A nanobody against a bacterial RNA-binding protein

The starting design is a nanobody that sits against a helix, and nearby strands and loops, of a bacterial RNA-binding protein.

Target sequence: MNECDMRVGSIVLSTQGRDKGNYFLVVAVEKGFVYLADGGMRKLSQPKKKNVRHVSDSGKVVDAIAVKLLAKQKVFDSEVKSALRQFQQESGE

Starting nanobody: QVQLVESGGGLVQAGGSLRLSCAASGFTISGYSMAWYRQAPGKEREWVAAIASDGSTTKYADSVKGRFTISRDNAKNTVYLQMNSLKPEDTAVYYCYVNSRGEYWGQGTQVTVSA

Here is the predicted structure of the unmutated complex.
Amino acid sequence: MNECDMRVGSIVLSTQGRDKGNYFLVVAVEKGFVYLADGGMRKLSQPKKKNVRHVSDSGKVVDAIAVKLLAKQKVFDSEVKSALRQFQQESGE
Amino acid sequence: QVQLVESGGGLVQAGGSLRLSCAASGFTISGYSMAWYRQAPGKEREWVAAIASDGSTTKYADSVKGRFTISRDNAKNTVYLQMNSLKPEDTAVYYCYVNSRGEYWGQGTQVTVSA
């Protein structure tokens, strides 16, 4: 049985499609699929559904956002954008 | 398969305390944020508390803040809800919740607070 390690709040890399090479935050998970937002082009209000086979798990989870998402509380696009920028700056070095 | 089993509910007088447990199986809760929800008769299910995967961040609904404490014991694969200073309006079925390869809910445990 294949297990997806990606969770609500995970940062993932798209490996397929027009957004290949971009990082996203997982805002929801269902069997075989993740819902992605970046707070910029892909806003929280219109997350992109992607097959888990088309993303790669970075191993980073943004806990502060994950807790809010589980609570179904408001998360701003700017929070997502900032978390992704911080992750990319830390990883780019 | 992922299973969540709540326990510890019961009948208690106003001002009393209860501790709920949510035993998880089919996955390891370390690495996952977890939450408690509740549903009173005739009302929609409402969020109560959430806890980050490492326990570092907790959040509470305003109605329970200062009275309820969420905690986790990753070694026992269990999440807890300590409920103090209980009020009749806390009467509800309490559900444990996780999003791990989908949304999973426990079957719930009844909490009844008598005046």

All structures and binding changes here are computed rather than measured. Residues are numbered sequentially along each chain, without an antibody numbering scheme, and every substitution is in the binder.

On the helix, target Leu70 lies against binder Tyr97 and makes a backbone hydrogen bond with binder Tyr37. The binder's CDR2 loop covers target Asp63, Val67 and Lys68, while CDR1 meets target Arg7. In CDR3, Asn99 rests on target Val8, and Arg101 and Glu103 form salt bridges with target Glu3 and Lys72, respectively.

Hypothetically, would Ser33Val with Asn99Val make this nanobody worse or better at binding the target?

Prediction: Worse. Ser33 grazes the target helix and Asn99 meets target Val8, but the variant cannot be placed reliably. Valine branches close to the backbone and may fit poorly at either site. The starting design is kept.

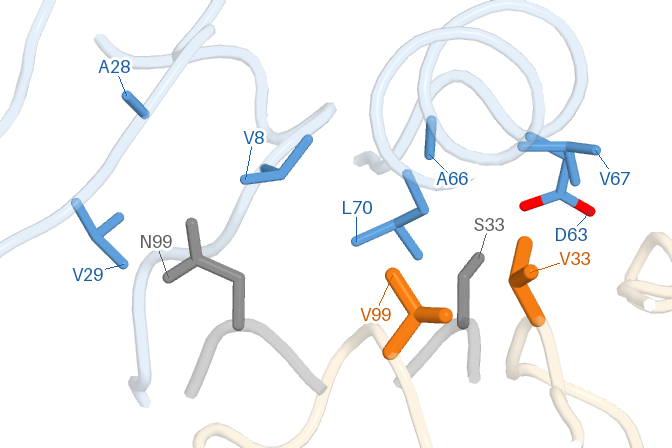
Ser33Val and Asn99Val near target Val8, Val67 and Leu70, with old side chains gray, new ones orange and target residues blue. Only one of the repeated predictions is pictured each time, with dashes for its possible hydrogen bonds; a bond that most other predictions lack is treated as absent in the text.

Suppose Gly31Pro were present. Would the nanobody become a poorer binder?

Prediction: No, a far better one. In CDR1, Gly31 makes a backbone hydrogen bond to target Arg7, which proline only brushes. Binder Arg101 gains a backbone hydrogen bond with target Lys31, while binder Ser53 loses its bond to target Asp63. Proline restricts the backbone, so it may hold the loop in a favorable shape. Pro31 is carried forward.

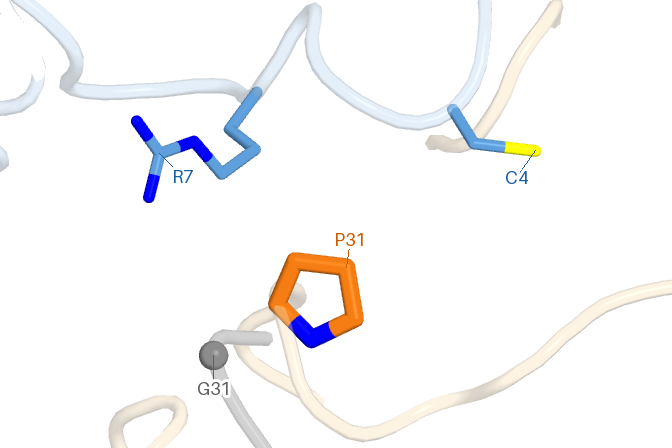
Gly31Pro beside target Cys4 and Arg7.

Is Ser33Ala with Ala50Gly expected to increase affinity over the best design so far?

Prediction: No; a decrease is expected. Position 33 touches target Leu70 either way, but Gly50 in CDR2 hardly reaches target Val67, where Ala50 rests. Losing that methyl group may loosen the fit, though this variant does not separate the substitutions. Neither is kept.

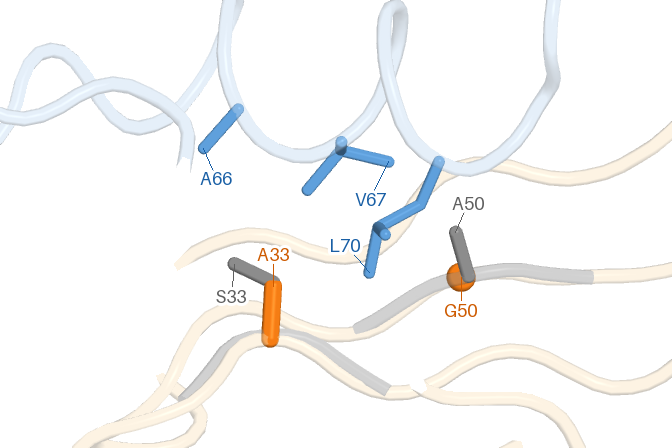
Ser33Ala and Ala50Gly with target Ala66, Val67 and Leu70.

Would Ala52Tyr make binding worse or better?

Prediction: Far worse. Ala52 in CDR2 sits against target Asp63, and with tyrosine no dependable binding arrangement emerges. There is probably too little room for a ring so near the helix. Ala52 stays.

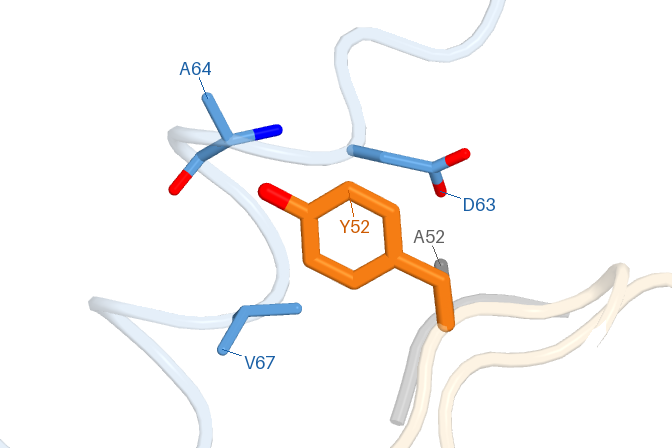
Ala52Tyr with target Asp63, Ala64 and Val67.

Suppose Met34Leu and Tyr97Asp were present. Would binding suffer?

Prediction: Yes, greatly. Met34 in CDR1 only skims target Leu70, whereas Tyr97 presses against it. The variant has no trustworthy placement. Trading an aromatic ring for a short, charged group beside leucine is a plausible cause, but Met34Leu may contribute. Both are dropped.

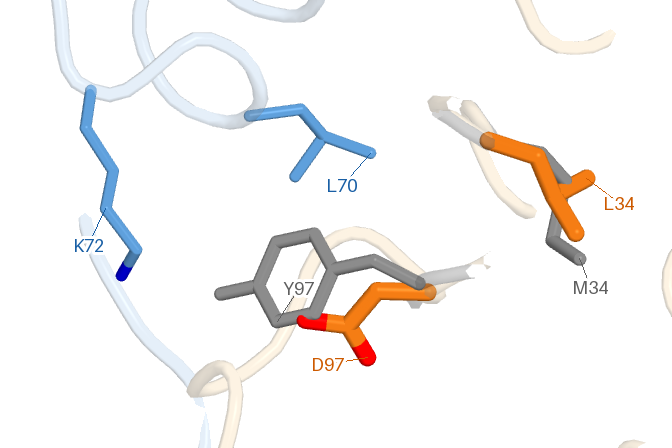
Met34Leu and Tyr97Asp, overlaid on the earlier pose, with target Leu70 and Lys72.

Is Tyr32Lys expected to increase affinity?

Prediction: No; a decrease is expected. Tyr32 in CDR1 lies against target Arg7, while lysine instead forms a salt bridge with target Asp5. Binder Thr57 gains contact with target Asp63, but binder Arg101 loses its backbone bond with target Lys31. The new charge pair apparently does not repay these losses, so Tyr32 remains.

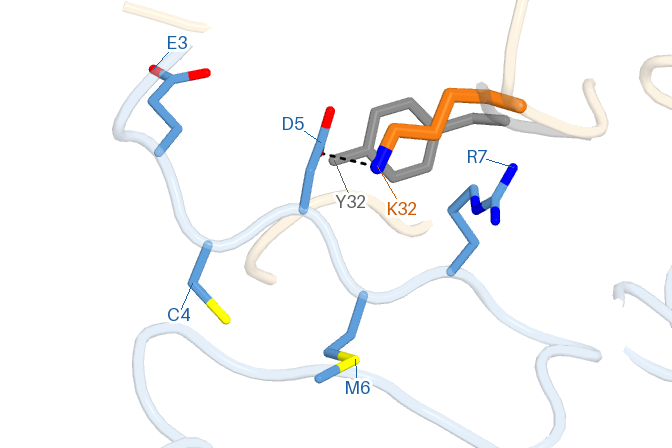
Tyr32Lys with target Cys4, Asp5 and Arg7.

Hypothetically, would Pro31Val make binding worse or better?

Prediction: Worse. Valine restores the backbone hydrogen bond to target Arg7 and nestles against that residue, which proline scarcely meets. More contact with a poorer result suggests that proline helps through loop shape. Pro31 is retained.

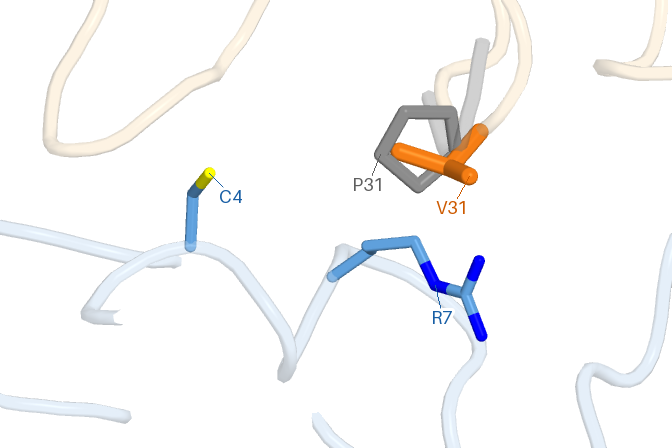
Pro31Val beside target Cys4 and Arg7.

Suppose Ser100Ile were present. Would the nanobody bind more poorly?

Prediction: No, it would bind better. Neither residue at this CDR3 position keeps a consistent contact with the target, although binder Thr57 gains one with target Asp63. The local contacts do not explain the improvement, which may be indirect. Ile100 joins Pro31 in the best design so far.

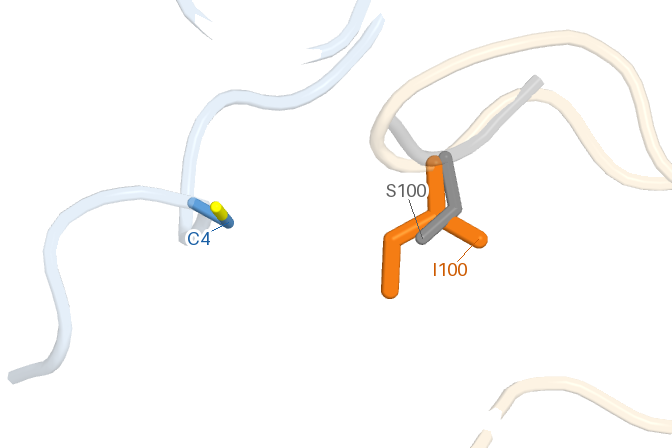
Ser100Ile with target Cys4.

Is Ile100Asp with Gly102Ala expected to raise affinity?

Prediction: No; a large decrease is expected. Ile100 has no lasting target partner, but Gly102 hydrogen-bonds backbone to backbone with target Val29. The variant's position on the target is uncertain. Alanine may disfavor a bend that glycine allows, or aspartate may unsettle CDR3. Neither is adopted.

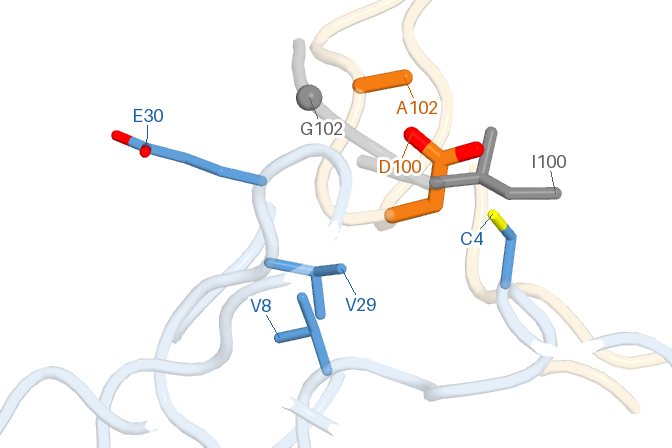
Ile100Asp and Gly102Ala, overlaid on the earlier pose, with target Cys4, Val29 and Glu30.

Would Asn99Phe with Arg101His make binding worse or better?

Prediction: Far worse. In the best design so far, Asn99 touches target Val8 and hydrogen-bonds to the backbone of target Val29, while Arg101 leans on target Cys4. The variant yields no reliable complex. Either ring might crowd this part of CDR3, and both are discarded.

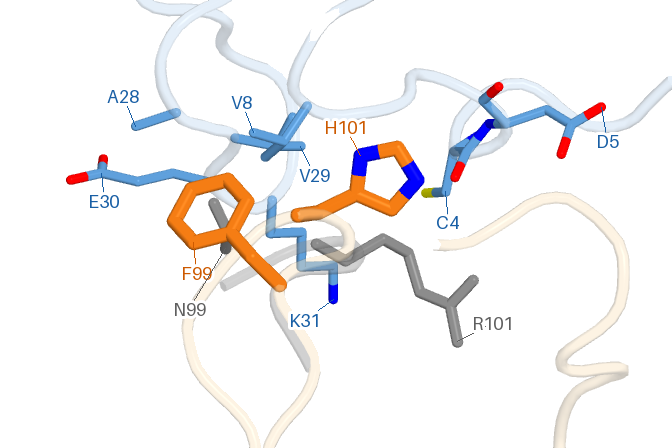
Asn99Phe and Arg101His, overlaid on the earlier pose, with target Cys4, Val8 and Val29.

Suppose Arg101Asn were the only new substitution. Would the nanobody be a poorer binder?

Prediction: Yes, a poorer one. Asparagine gives up target Cys4 and only grazes target Val29, Glu30 and Lys31. Binder Pro31 and Ala35 gain contacts with target Arg7 and Leu70, respectively, while binder Ser33 and Tyr37 lose packing against target Leu70 and Lys72. Arginine's reach seems useful, and Arg101 stays.

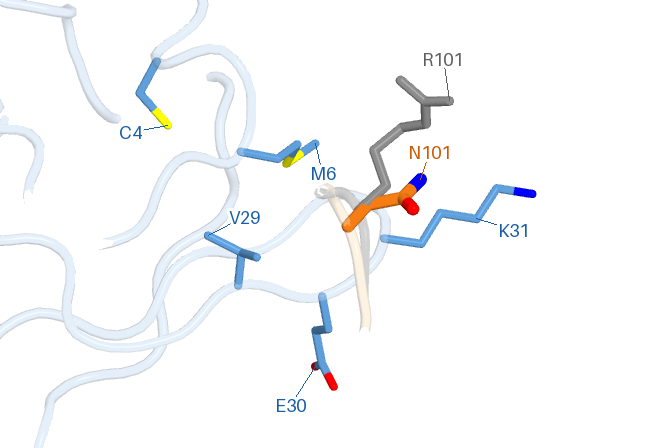
Arg101Asn with target Cys4, Val29, Glu30 and Lys31.

Is Ala35Ile with Arg101Pro expected to increase affinity?

Prediction: No; a large decrease is expected. Ala35 in CDR1 lightly touches target Leu70 and Arg101 meets target Cys4, but the variant finds no convincing fit. Isoleucine could crowd the helix, or proline, which lacks a backbone NH, could disrupt CDR3. Neither goes forward.

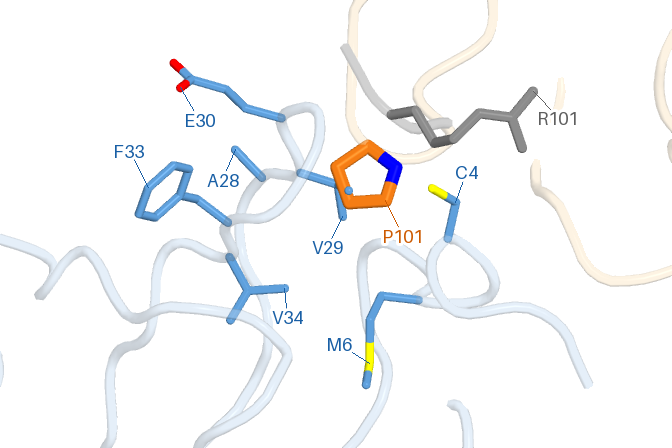
Arg101Pro, overlaid on the earlier pose, with target Cys4, Val29 and Glu30.

Hypothetically, would Thr57Val with Asn99Ile make binding worse or better?

Prediction: Better. Val57 in CDR2 keeps threonine's contacts with target Asp63 and Val67. Ile99 gives up the hydrogen bond to target Val29 but spans target Val8 and Leu70. Binder Gly102 also loses its bond with target Val29, while binder Ala35 settles against target Leu70, and binder Ser56 and Lys59 gain hydrogen bonds to target Asp63 and Gln73, respectively. Fuller cover of nonpolar surface may explain the gain, though neither substitution can be credited alone. Both are carried forward.

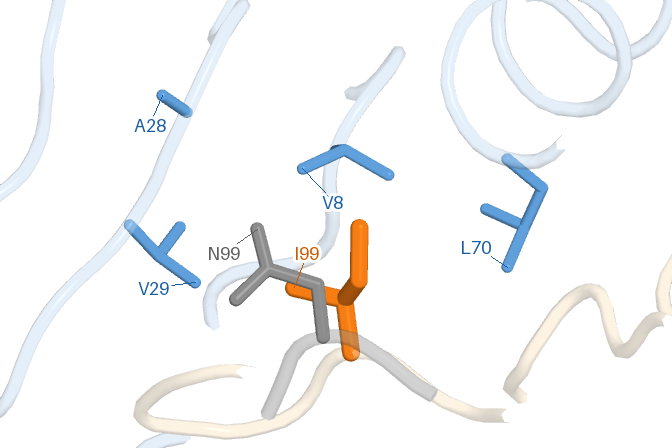
Asn99Ile with target Val8, Val29 and Leu70.

Suppose Thr58Ile and Ile99Leu were present. Would binding be poorer?

Prediction: Yes, poorer. Position 58 in CDR2 has no regular target contact either way. Leu99 keeps target Val8 but exchanges target Leu70 for Val29, and binder Ser33 and Ala50 lose their packing on the helix. Leucine's different branching may be responsible, though an indirect effect of Thr58Ile is possible. Both are set aside.

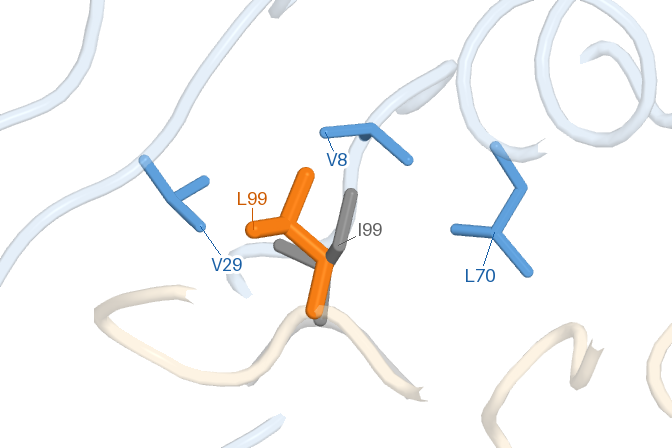
Ile99Leu with target Val8, Val29 and Leu70.

Is Thr28Ser with Ser33Ala expected to increase affinity?

Prediction: No; essentially no change is expected. Position 28 in CDR1 has no persistent target contact, and Ala33 meets target Leu70 as serine does. Binder Tyr32 loses a hydrogen bond to the backbone of target Cys4. This apparent tolerance of Ala33 points toward Ala50Gly as the earlier liability, although the surrounding design differs. The best design so far is unchanged.

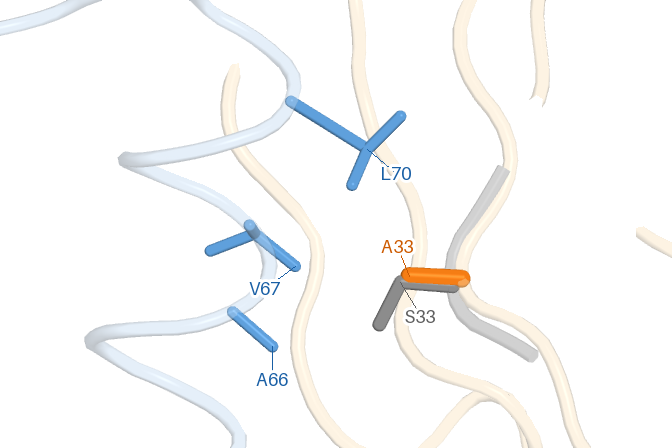
Ser33Ala with target Ala66, Val67 and Leu70.

Would Ser56Asn with Tyr97Glu make binding worse or better?

Prediction: Far worse. Ser56 in CDR2 hydrogen-bonds to target Asp63 and Tyr97 covers target Leu70, whereas the variant cannot be positioned with confidence. Both variants with an acid at 97 fare badly, suggesting that the site needs a nonpolar surface, but each carries a second substitution. This pair is not kept.

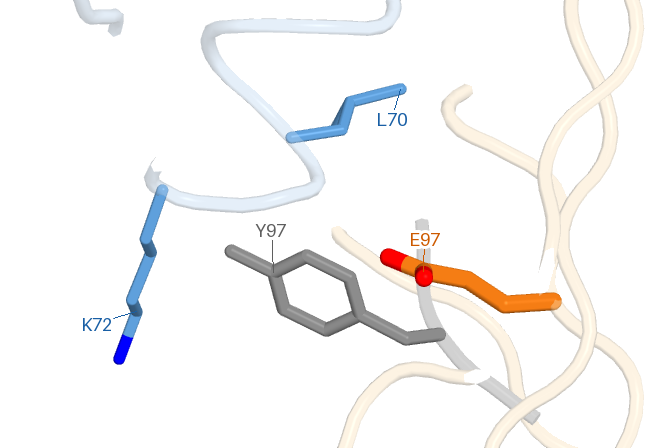
Tyr97Glu with target Leu70 and Lys72.

The best design overall carries Gly31Pro, Thr57Val, Asn99Ile and Ser100Ile. It is predicted to bind far better than the start, with a confidently modelled interface.

Final nanobody: QVQLVESGGGLVQAGGSLRLSCAASGFTISPYSMAWYRQAPGKEREWVAAIASDGSVTKYADSVKGRFTISRDNAKNTVYLQMNSLKPEDTAVYYCYVIIRGEYWGQGTQVTVSA

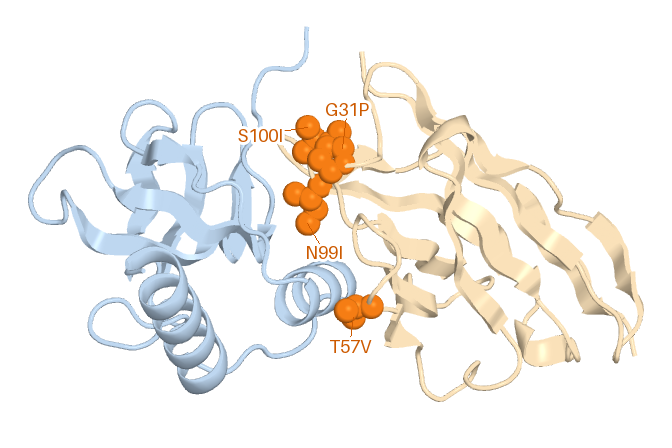
The final complex, with the target pale blue, the binder pale orange and side chains that differ from the start as orange spheres.

The predictions favor a close, largely nonpolar fit around target Leu70, supplied by binder Ser33, Ala35, Tyr97 and Ile99, with Ile99 also reaching target Val8. Along the helix they favor compact binder residues: Ala50, Ala52 and Val57 for packing, and Ser56 for a hydrogen bond to target Asp63. Binder Tyr37, Trp47, Lys59 and Glu103 hold the stretch from target Val67 to Gln73, though no variant tests them.

Away from the helix, they favor the binder's aromatic Tyr32 against target Arg7 and its long Arg101 against target Glu3 and Cys4. Binder Pro31 and Ile100 help with little direct contact, perhaps by shaping their loops.

Within the binder, the predictions argue against a bulky ring at 52, lysine at 32, asparagine at 101 and giving up proline at 31. Less certainly, because the substitutions come in pairs, they also disfavor an acid at 97, glycine at 50, alanine at 102, and valine, leucine or phenylalanine at 99, where shape seems to matter as well as nonpolar character.